Designing an antibody against Pcc1

The target is the transcription factor Pcc1 from Nitrososphaera: MKSYRAKIRVSAKSSRVAASIHDALAPDLKRLPKTEGRAAISLKNSDIIFDIETPDIASLRASINSYIRLADASYKCIVTAASNN

The starting binder is an antibody Fv with heavy and light variable domains: VH: EVQLVESGAEVKKPGASVKVSCKASGYTFTDSAIHWVRQAPGQRLEWMGWIFVGNGETKYSQKFQDRVTITRDTSASTAYMELSSLRSEDTAIYYCARSPAFLIGELLISFDDALDYWGQGTLVTVSS VL: QSALTQPASVSGSPGQSITISCTGTSSDIGRYDDVSWFQQHPGKAPKLMLYDVSRRPSGVSSRFSGSKSGNTASLTISGLQAEDEADYYCSSYTSGNRYVFGGGTKLTVL

Folding the sequences together gives this model.
């Protein structure tokens, strides 16, 4: 059975920011339907690691783009919240 | 075809500095990080640091951080490594190598197949 | 951050399988799959043979395989050939966006 896999590393400027992004995204990844693939998220210091496996290339590309956009949106929310204080 | 071509061999005296260049071709230079790795004769590979070409940010090995400066010129598709206060133990072959990488906002995105293409190496000899 | 430990040398006969180990810490190897393997022939730049523990770049023979158990990653070369005689290095992507290499293993084909 064919599967398509990518591992991407999203590096933040600090471990605190990386942990905040990771914690914001981790619950959502656990809710993905198994028929659309699998995704694991982990934290290594200032890095958020996505390990993505899907049944086809189009799904893989869509997942990569989606997770990158979510990480960026989470970062922007974190930065905005910090600056309002 | 991806290529990394380094500058020619250098002979230096202790206390001098050396600047090695690494010219990239066959891919989008700004969508990469360039690493510098050295190898003294008969010794293991030592990672010195990297530069993310897109924004010029650097990260250095703790061993070299006080003496190494990595830069790039995006218009020339070239990265540079300068090592100062040279000692005889700095005699080595200096390699550049690339990793795919790019920015989204302030977040660096990189992929698993790091150090996938290497330059030919530049011999730097430090002797009195 | 820790250096990665490899045996200094290994040897094998043509057609045999050999395995080279690379031992680090849980943060280097055990908890994450950031292990790569490089082949270096004398006078040549290193060549990426495996990444992400077990994935092969395009053009690398399926005789080269990788695995991990605990804090030890392994490179296995099956069907050993004379041109496999080289130095082999593991690497890990570690804390602070930094890389570390193992000490290298000289493979001799007898």
């Amino acid at each position: 059975m064919k599967s398509y896999r990518a591992k991407i590393r999203v590096s933040a400027k600090s471990s605190r920011v990386a942990a905040s992004i990771h914690d914001a995204l981790a619950p959502d990844l656990k809710r993905l339907p198994k028929t659309e693939g699998r995704a694991a998220i982990s934290l290594k210091n200032s890095d958020i690691i996505f390990d993505i496996e899907t049944p086809d290339i189009a799904s893989l590309r869509a997942s990569i783009n989606s997770y990158i956009r979510l990480a960026d949106a989470s970062y922007k929310c974190i930065v905005t919240a910090a600056s309002n204080n | 075809e991806v290529q990394l071509v380094e500058s020619g061999a250098e002979v230096k005296k202790p206390g001098a500095s050396v600047k090695v260049s690494c010219k990239a071709s066959g891919y989008t230079f700004t969508d990469s990080a360039i690493h510098w790795v050295r190898q003294a004769p008969g010794q293991r590979l030592e990672w010195m640091g990297w530069i993310f070409v897109g924004n010029g940010e650097t990260k250095y090995s703790q061993k070299f951080q006080d003496r190494v400066t990595i830069t790039r010129d995006t218009s020339a598709s070239t990265a540079y490594m300068e090592l100062s206060s040279l000692r005889s133990e700095d005699t080595a072959i200096y390699y550049c190598a690339r990793s795919p990488a790019f920015l989204i906002g302030e977040l660096l995105i990189s992929f698993d197949d790091a150090l996938d293409y290497w330059g030919q190496g530049t011999l730097v000899t430090v002797s009195s | 951050q820790s250096a990665l430990t490899q045996p200094a040398s290994v040897s094998g006969s043509p057609g045999q399988s050999i395995t080279i180990s690379c031992t680090g810490t849980s943060s280097d190897i055990g908890r994450y799959d950031d292990v790569s393997w490089f082949q270096q022939h004398p006078g040549k730049a290193p060549k990426l043979m495996l990444y992400d523990v077990s994935r092969r770049p395009s053009g690398v023979s399926s005789r080269f395989s990788g695995s991990k158990s605990g804090n030890t990653a392994s490179l296995t070369i099956s069907g050993l050939q004379a041109e496999d005689e080289a130095d082999y290095y593991c690497s890990s992507y570690t804390s602070g966006n930094r890389y570390v290499f193992g000490g290298g293993t000289k493979l001799t084909v007898l």

The site has two parts. Pcc1's strands present the positive side chains of K7, R9 and K44, along with backbone available for hydrogen bonding. Nearby, V10 and A12 join the helical residues I21, I68, A71 and Y75 in a largely hydrophobic patch, bordered by D72. The antibody's long heavy CDR3 loop spans both parts, while its light chain lies mainly against the strands.

Antibody residues are labelled heavy or light, unlabelled residues belong to Pcc1, and numbering is sequential along each chain. Every structure and binding outcome here is a computational prediction, and none comes from an assay. Each variant is built on the running best, initially the starting design.

Light N97 hydrogen-bonds to S11. Does light N97→T leave binding increased, decreased or unchanged? Decreased, by prediction. The variant cannot be placed reliably on the target, but threonine may be too short to make the same bond.

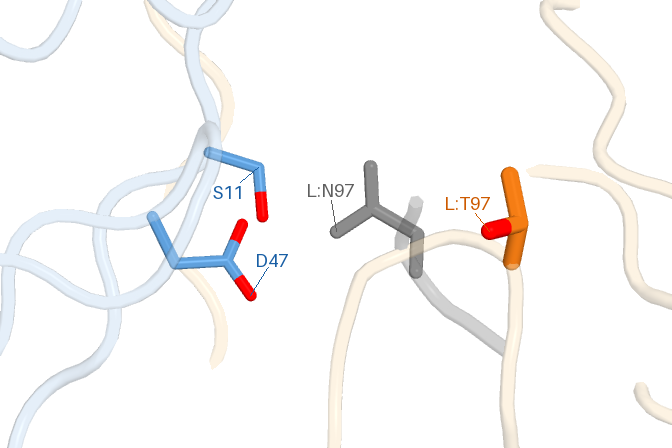
Light N97→T is shown near S11 and D47, with the old side chain gray, the new one orange and target residues blue. Dashes in these pictures mark polar contacts in a single prediction; the text follows the consensus of the predictions, so the two can differ.

Heavy L107 rests against V10, A12, I21, A71 and Y75. Which tag fits heavy L107→G: better, worse or tie? Better in predicted binding, and it becomes the running best. Glycine only grazes the target, and heavy E106 loses its hold on Y75, but heavy L108 takes over the vacated patch and heavy I104 reaches V10. Glycine's flexibility probably lets the loop settle into a new register, shifted by one residue.

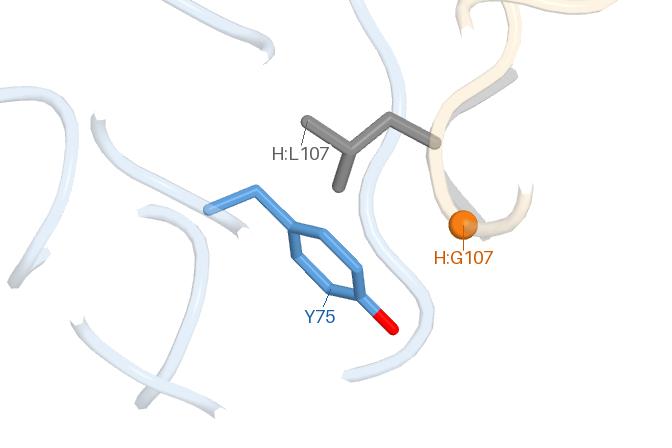
Heavy L107→G is shown near Y75, with the old binder laid onto the new pose.

Heavy D113 lies against R9 in a salt bridge, and light T94 has a backbone hydrogen bond with N45. Which binds more strongly, the running best or a variant with heavy D113→W and light T94→Q? The running best, by a wide predicted margin. No dependable structure emerges. Tryptophan may crowd R9, but either replacement could be responsible.

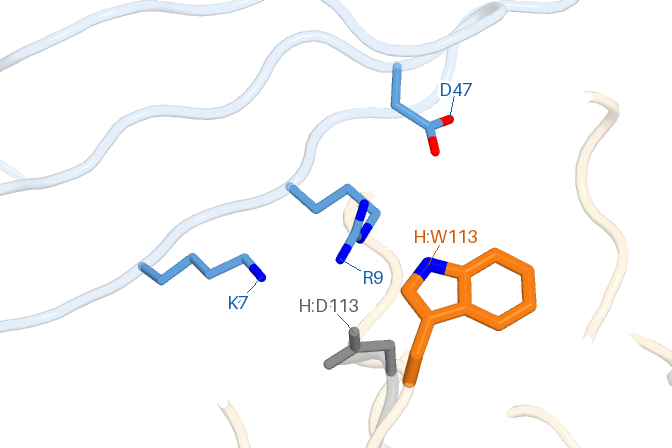
Heavy D113→W is shown near K7, R9 and D47, overlaid on the earlier design's pose.

Heavy G107 brushes S11, A12, K13 and Y75. Is heavy G107→P better, worse or the same for binding? Far worse, the prediction says, and the bound arrangement is uncertain. Proline's ring restricts the backbone and may forbid the turn that glycine allows.

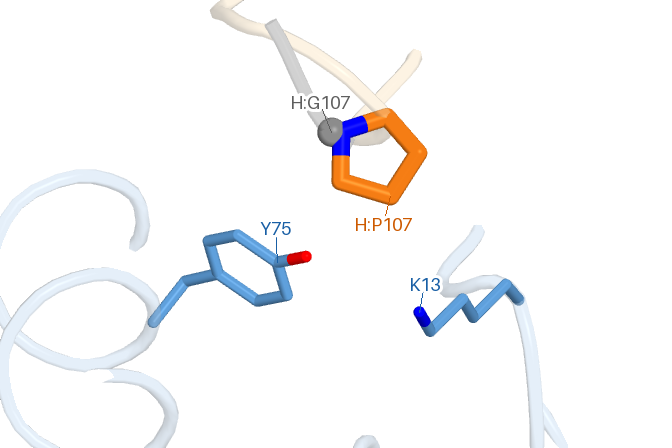
Heavy G107→P is shown near K13 and Y75.

Like heavy G107, heavy S110 makes only faint contact, in its case with I8, R9 and V10. Is heavy G107→N with heavy S110→A likely to gain or lose affinity? Likely neither: predicted affinity holds, and the running best stays. The asparagine leans on Y75, while the alanine skims R9 and V10. Heavy D112 gains a salt bridge to R9, and light D52 moves its own from K7 to R9. Asparagine can adopt some backbone angles typical of glycine, which may preserve the turn.

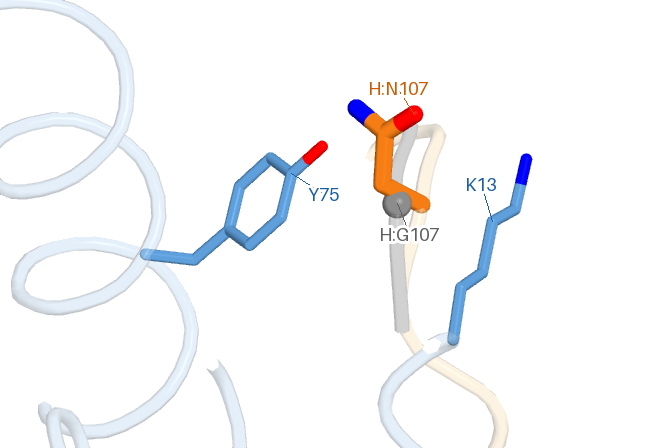
Heavy G107→N is shown near K13 and Y75.

What is the verdict on heavy D113→Y, which replaces an acid paired with R9? Neutral: computed binding is about unchanged, and the replacement is not kept. Tyrosine still lies against R9, light D52 switches its salt bridge from K7 to R9, and light D33 forms one with K7. These acids seem to cover for the missing charge.

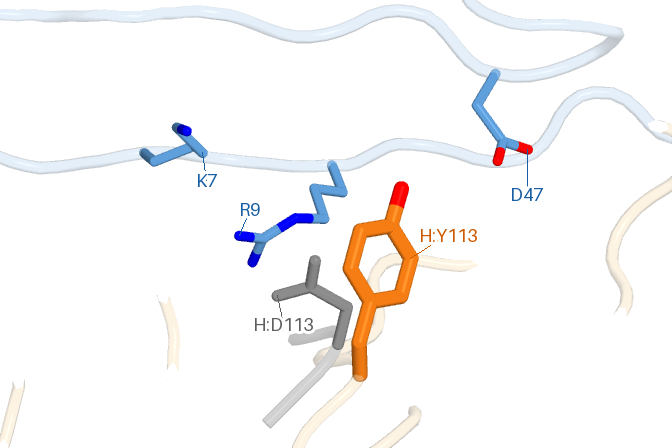
Heavy D113→Y is shown near K7, R9 and D47.

Heavy F111 pairs its backbone with that of R9 and presses against R9, S11 and D47. Does heavy F111→A increase binding, decrease it or leave it unchanged? It decreases predicted binding greatly. The backbone hydrogen bond survives but the packing disappears, suggesting that the ring supplies much of this position's value.

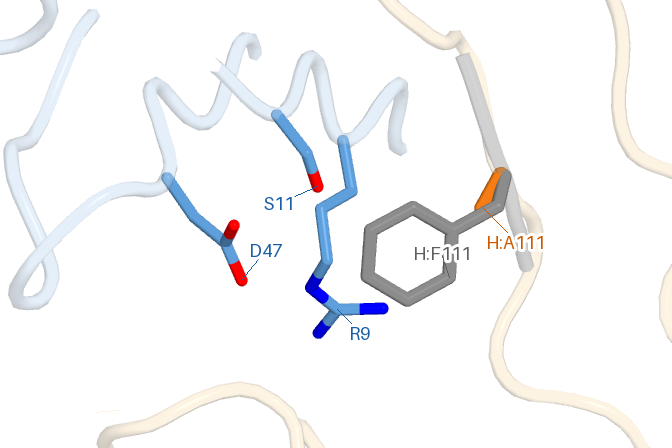
Heavy F111→A is shown near R9, S11 and D47.

Light Y93 touches R9, hydrogen-bonds to D47 and has a backbone hydrogen bond with K44. Is light Y93→R better, worse or a tie? Much worse in the model, with no trustworthy placement. Although arginine could pair with D47, its charge may be unwelcome beside R9 and K44.

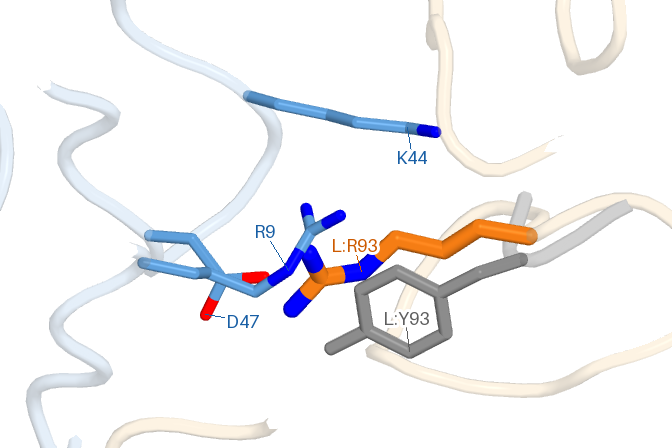
Light Y93→R is shown near R9, K44 and D47, overlaid on the earlier design's pose.

Heavy F111→D puts an acid where the ring meets R9, S11 and D47. Does the variant or the running best bind more strongly? The running best is predicted to be far stronger. The variant's contacts are unresolved, but aspartate lacks the ring's broad surface, and repulsion from D47 may offset any attraction to R9.

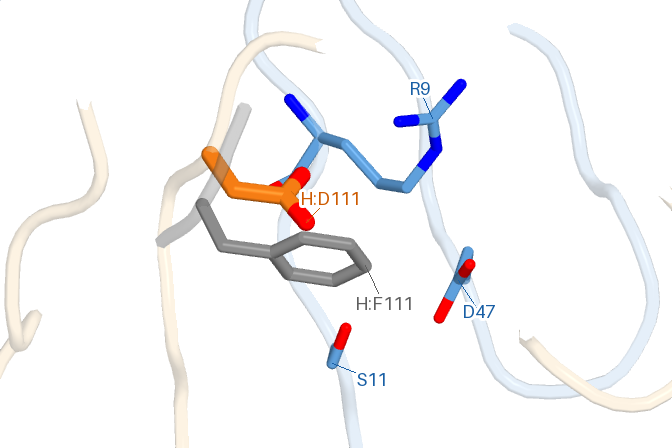
Heavy F111→D is shown near R9, S11 and D47.

Heavy L108 sits among V10, A12, I21, A71 and Y75. Would you call heavy L108→I better, worse or the same? Far worse, as computed, and without a reliable structure. Isoleucine is as large as leucine but branches nearer the backbone, so this position probably demands a particular shape as well as hydrophobicity.

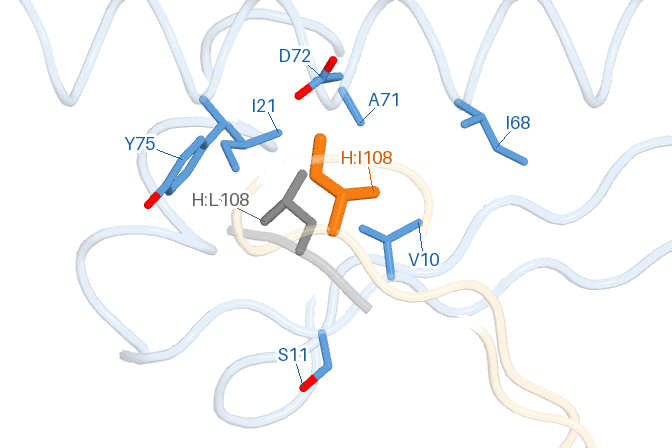
Heavy L108→I is shown near V10, I21, A71 and Y75, overlaid on the earlier design's pose.

Light D34 forms salt bridges with K7, R9 and K44. Should light D34→Q gain or lose affinity? It is expected to lose a great deal. How the variant sits is unclear, but a neutral amide cannot form salt bridges and presumably leaves this positive cluster less well balanced.

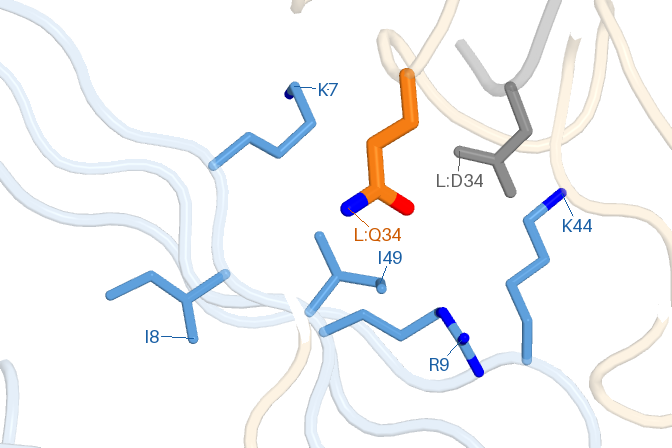
Light D34→Q is shown near K7, R9 and K44.

What is the verdict on heavy G107→V, at the glycine that skims S11, A12, K13 and Y75? Unfavourable, with much weaker predicted binding and no settled structure. Valine branches next to the backbone and, like proline, may resist a turn that glycine and asparagine accommodate.

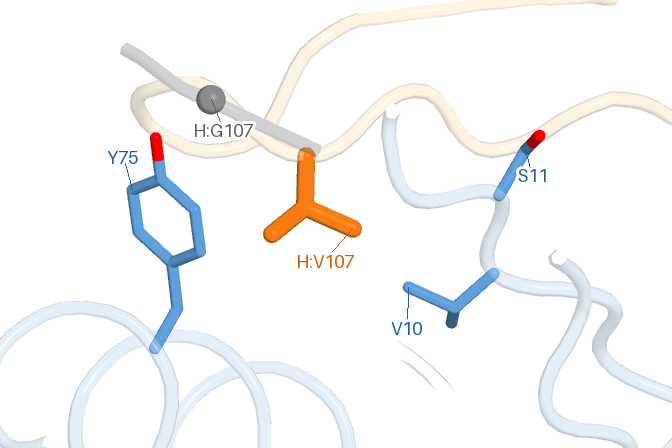
Heavy G107→V is shown near V10, S11 and Y75, overlaid on the earlier design's pose.

Heavy G105 scarcely reaches D72. Is binding increased, decreased or unchanged by heavy G105→N? Greatly increased, by prediction, and this variant becomes the running best. Asparagine hydrogen-bonds to D72 and lies against Y75, and heavy E106 regains contact with Y75. The amide likely helps by giving the helix's acid a partner while steadying the loop.

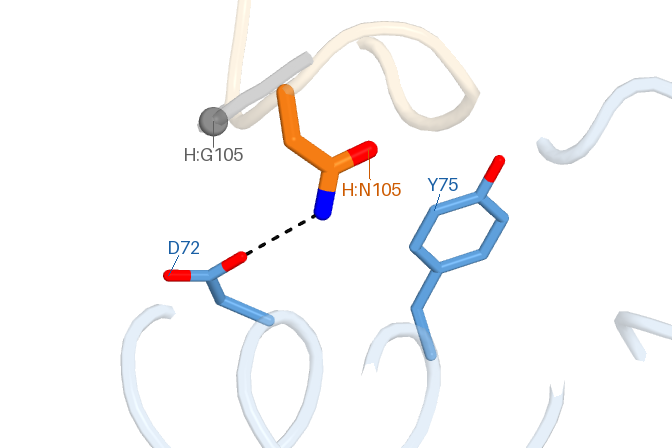
Heavy G105→N is shown near D72 and Y75.

Heavy D113 still pairs with R9, whereas light R31 has no lasting target contact. Is heavy D113→N with light R31→D better, worse or a tie? Better in the model, and both replacements join the running best. Asparagine stays against R9 without the salt bridge, and light D31 makes no steady contact either. Light Y32 gains a hydrogen bond to the backbone of L43, and light D33 replaces light D34 in a salt bridge with K7. Heavy E57 lets go of K13, and heavy F102 of I68. A more negative light chain may suit the positive strands, but neither replacement can be credited alone.

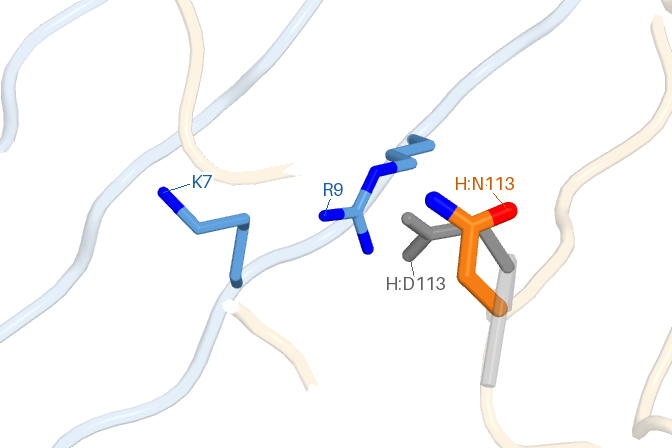
Heavy D113→N is shown near K7 and R9.

Heavy D112 just grazes R9, and light R55 hydrogen-bonds to the backbone of R5. Which is stronger, the running best or heavy D112→Y with light R55→Q? The running best, whose predicted binding is far stronger. Tyrosine settles against I8, while glutamine makes no lasting contact. The lost hydrogen bond or the loss of an acid near R9 could be to blame, and the pair cannot separate them.

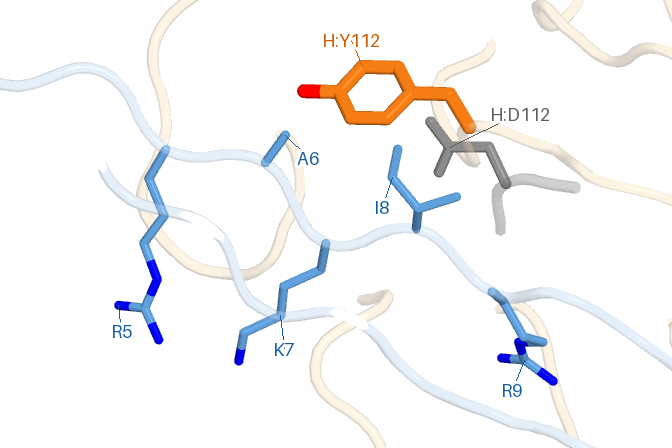
Heavy D112→Y is shown near R5, K7, I8 and R9.

Heavy I104 nestles against V10, I68 and D72. Is heavy I104→Q better, worse or the same? Far worse in predicted binding, with no convincing bound structure. A polar amide is probably a poor match for the hydrocarbon side chains of V10 and I68.

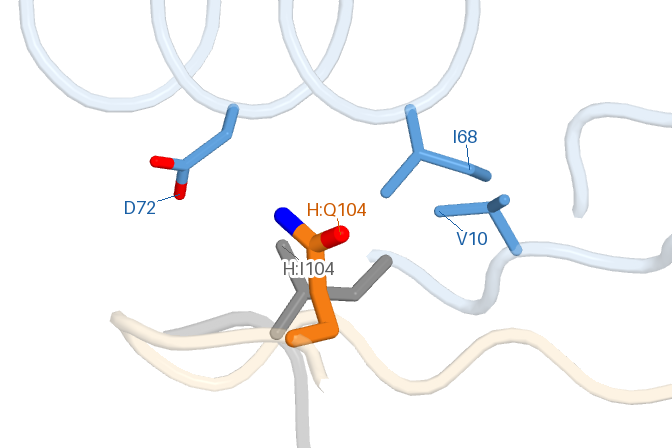
Heavy I104→Q is shown near V10, I68 and D72.

Heavy F111→I swaps the ring against R9, S11 and D47 for a branched hydrophobic side chain. Is affinity likely to rise or fall? It is predicted to fall. The backbone bond to R9 remains, but the packing goes, and light D33 and light D52 lose their bonds to R9 as nearby contacts rearrange. Together with the alanine and aspartate variants, this suggests a need for a broad, flat ring.

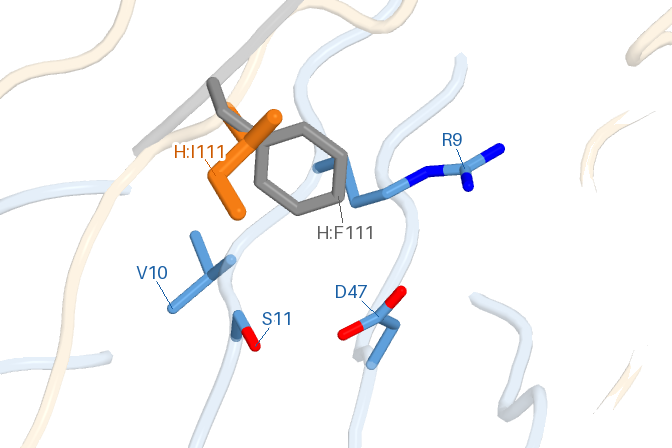
Heavy F111→I is shown near R9, V10, S11 and D47.

The best design overall carries heavy G105→N, heavy L107→G, heavy D113→N and light R31→D, and is predicted to bind far better than the start. Its sequence is: VH: EVQLVESGAEVKKPGASVKVSCKASGYTFTDSAIHWVRQAPGQRLEWMGWIFVGNGETKYSQKFQDRVTITRDTSASTAYMELSSLRSEDTAIYYCARSPAFLINEGLISFDNALDYWGQGTLVTVSS VL: QSALTQPASVSGSPGQSITISCTGTSSDIGDYDDVSWFQQHPGKAPKLMLYDVSRRPSGVSSRFSGSKSGNTASLTISGLQAEDEADYYCSSYTSGNRYVFGGGTKLTVL

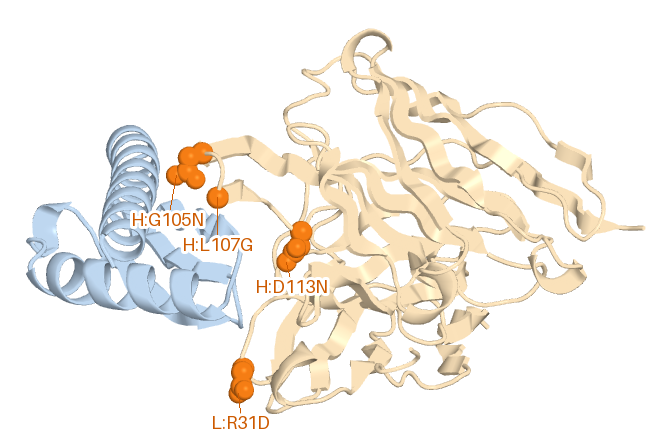
The whole final complex is shown with Pcc1 pale blue, the antibody pale orange and the side chains that differ from the start as orange spheres.

At Pcc1's hydrophobic patch, the predictions favor isoleucine at heavy 104 and leucine at heavy 108, with asparagine at heavy 105 to meet D72 and Y75. Heavy 107 does well as glycine, apparently for its backbone freedom, and asparagine is tolerated there in a paired replacement. Along the strands, heavy I109 and heavy F111 pair their backbones with S11 and R9, and heavy 111 does best with its aromatic ring.

Around K7, R9 and K44, the predictions favor an acidic light chain, notably light D34 supported by light D33 and light D52, with light Y93 bonding to D47. Heavy 113 can contact R9 without a charge. They argue against proline or valine at heavy 107, glutamine at heavy 104, isoleucine at heavy 108, smaller side chains at heavy 111, neutralizing light 34, arginine at light 93 and threonine at light 97.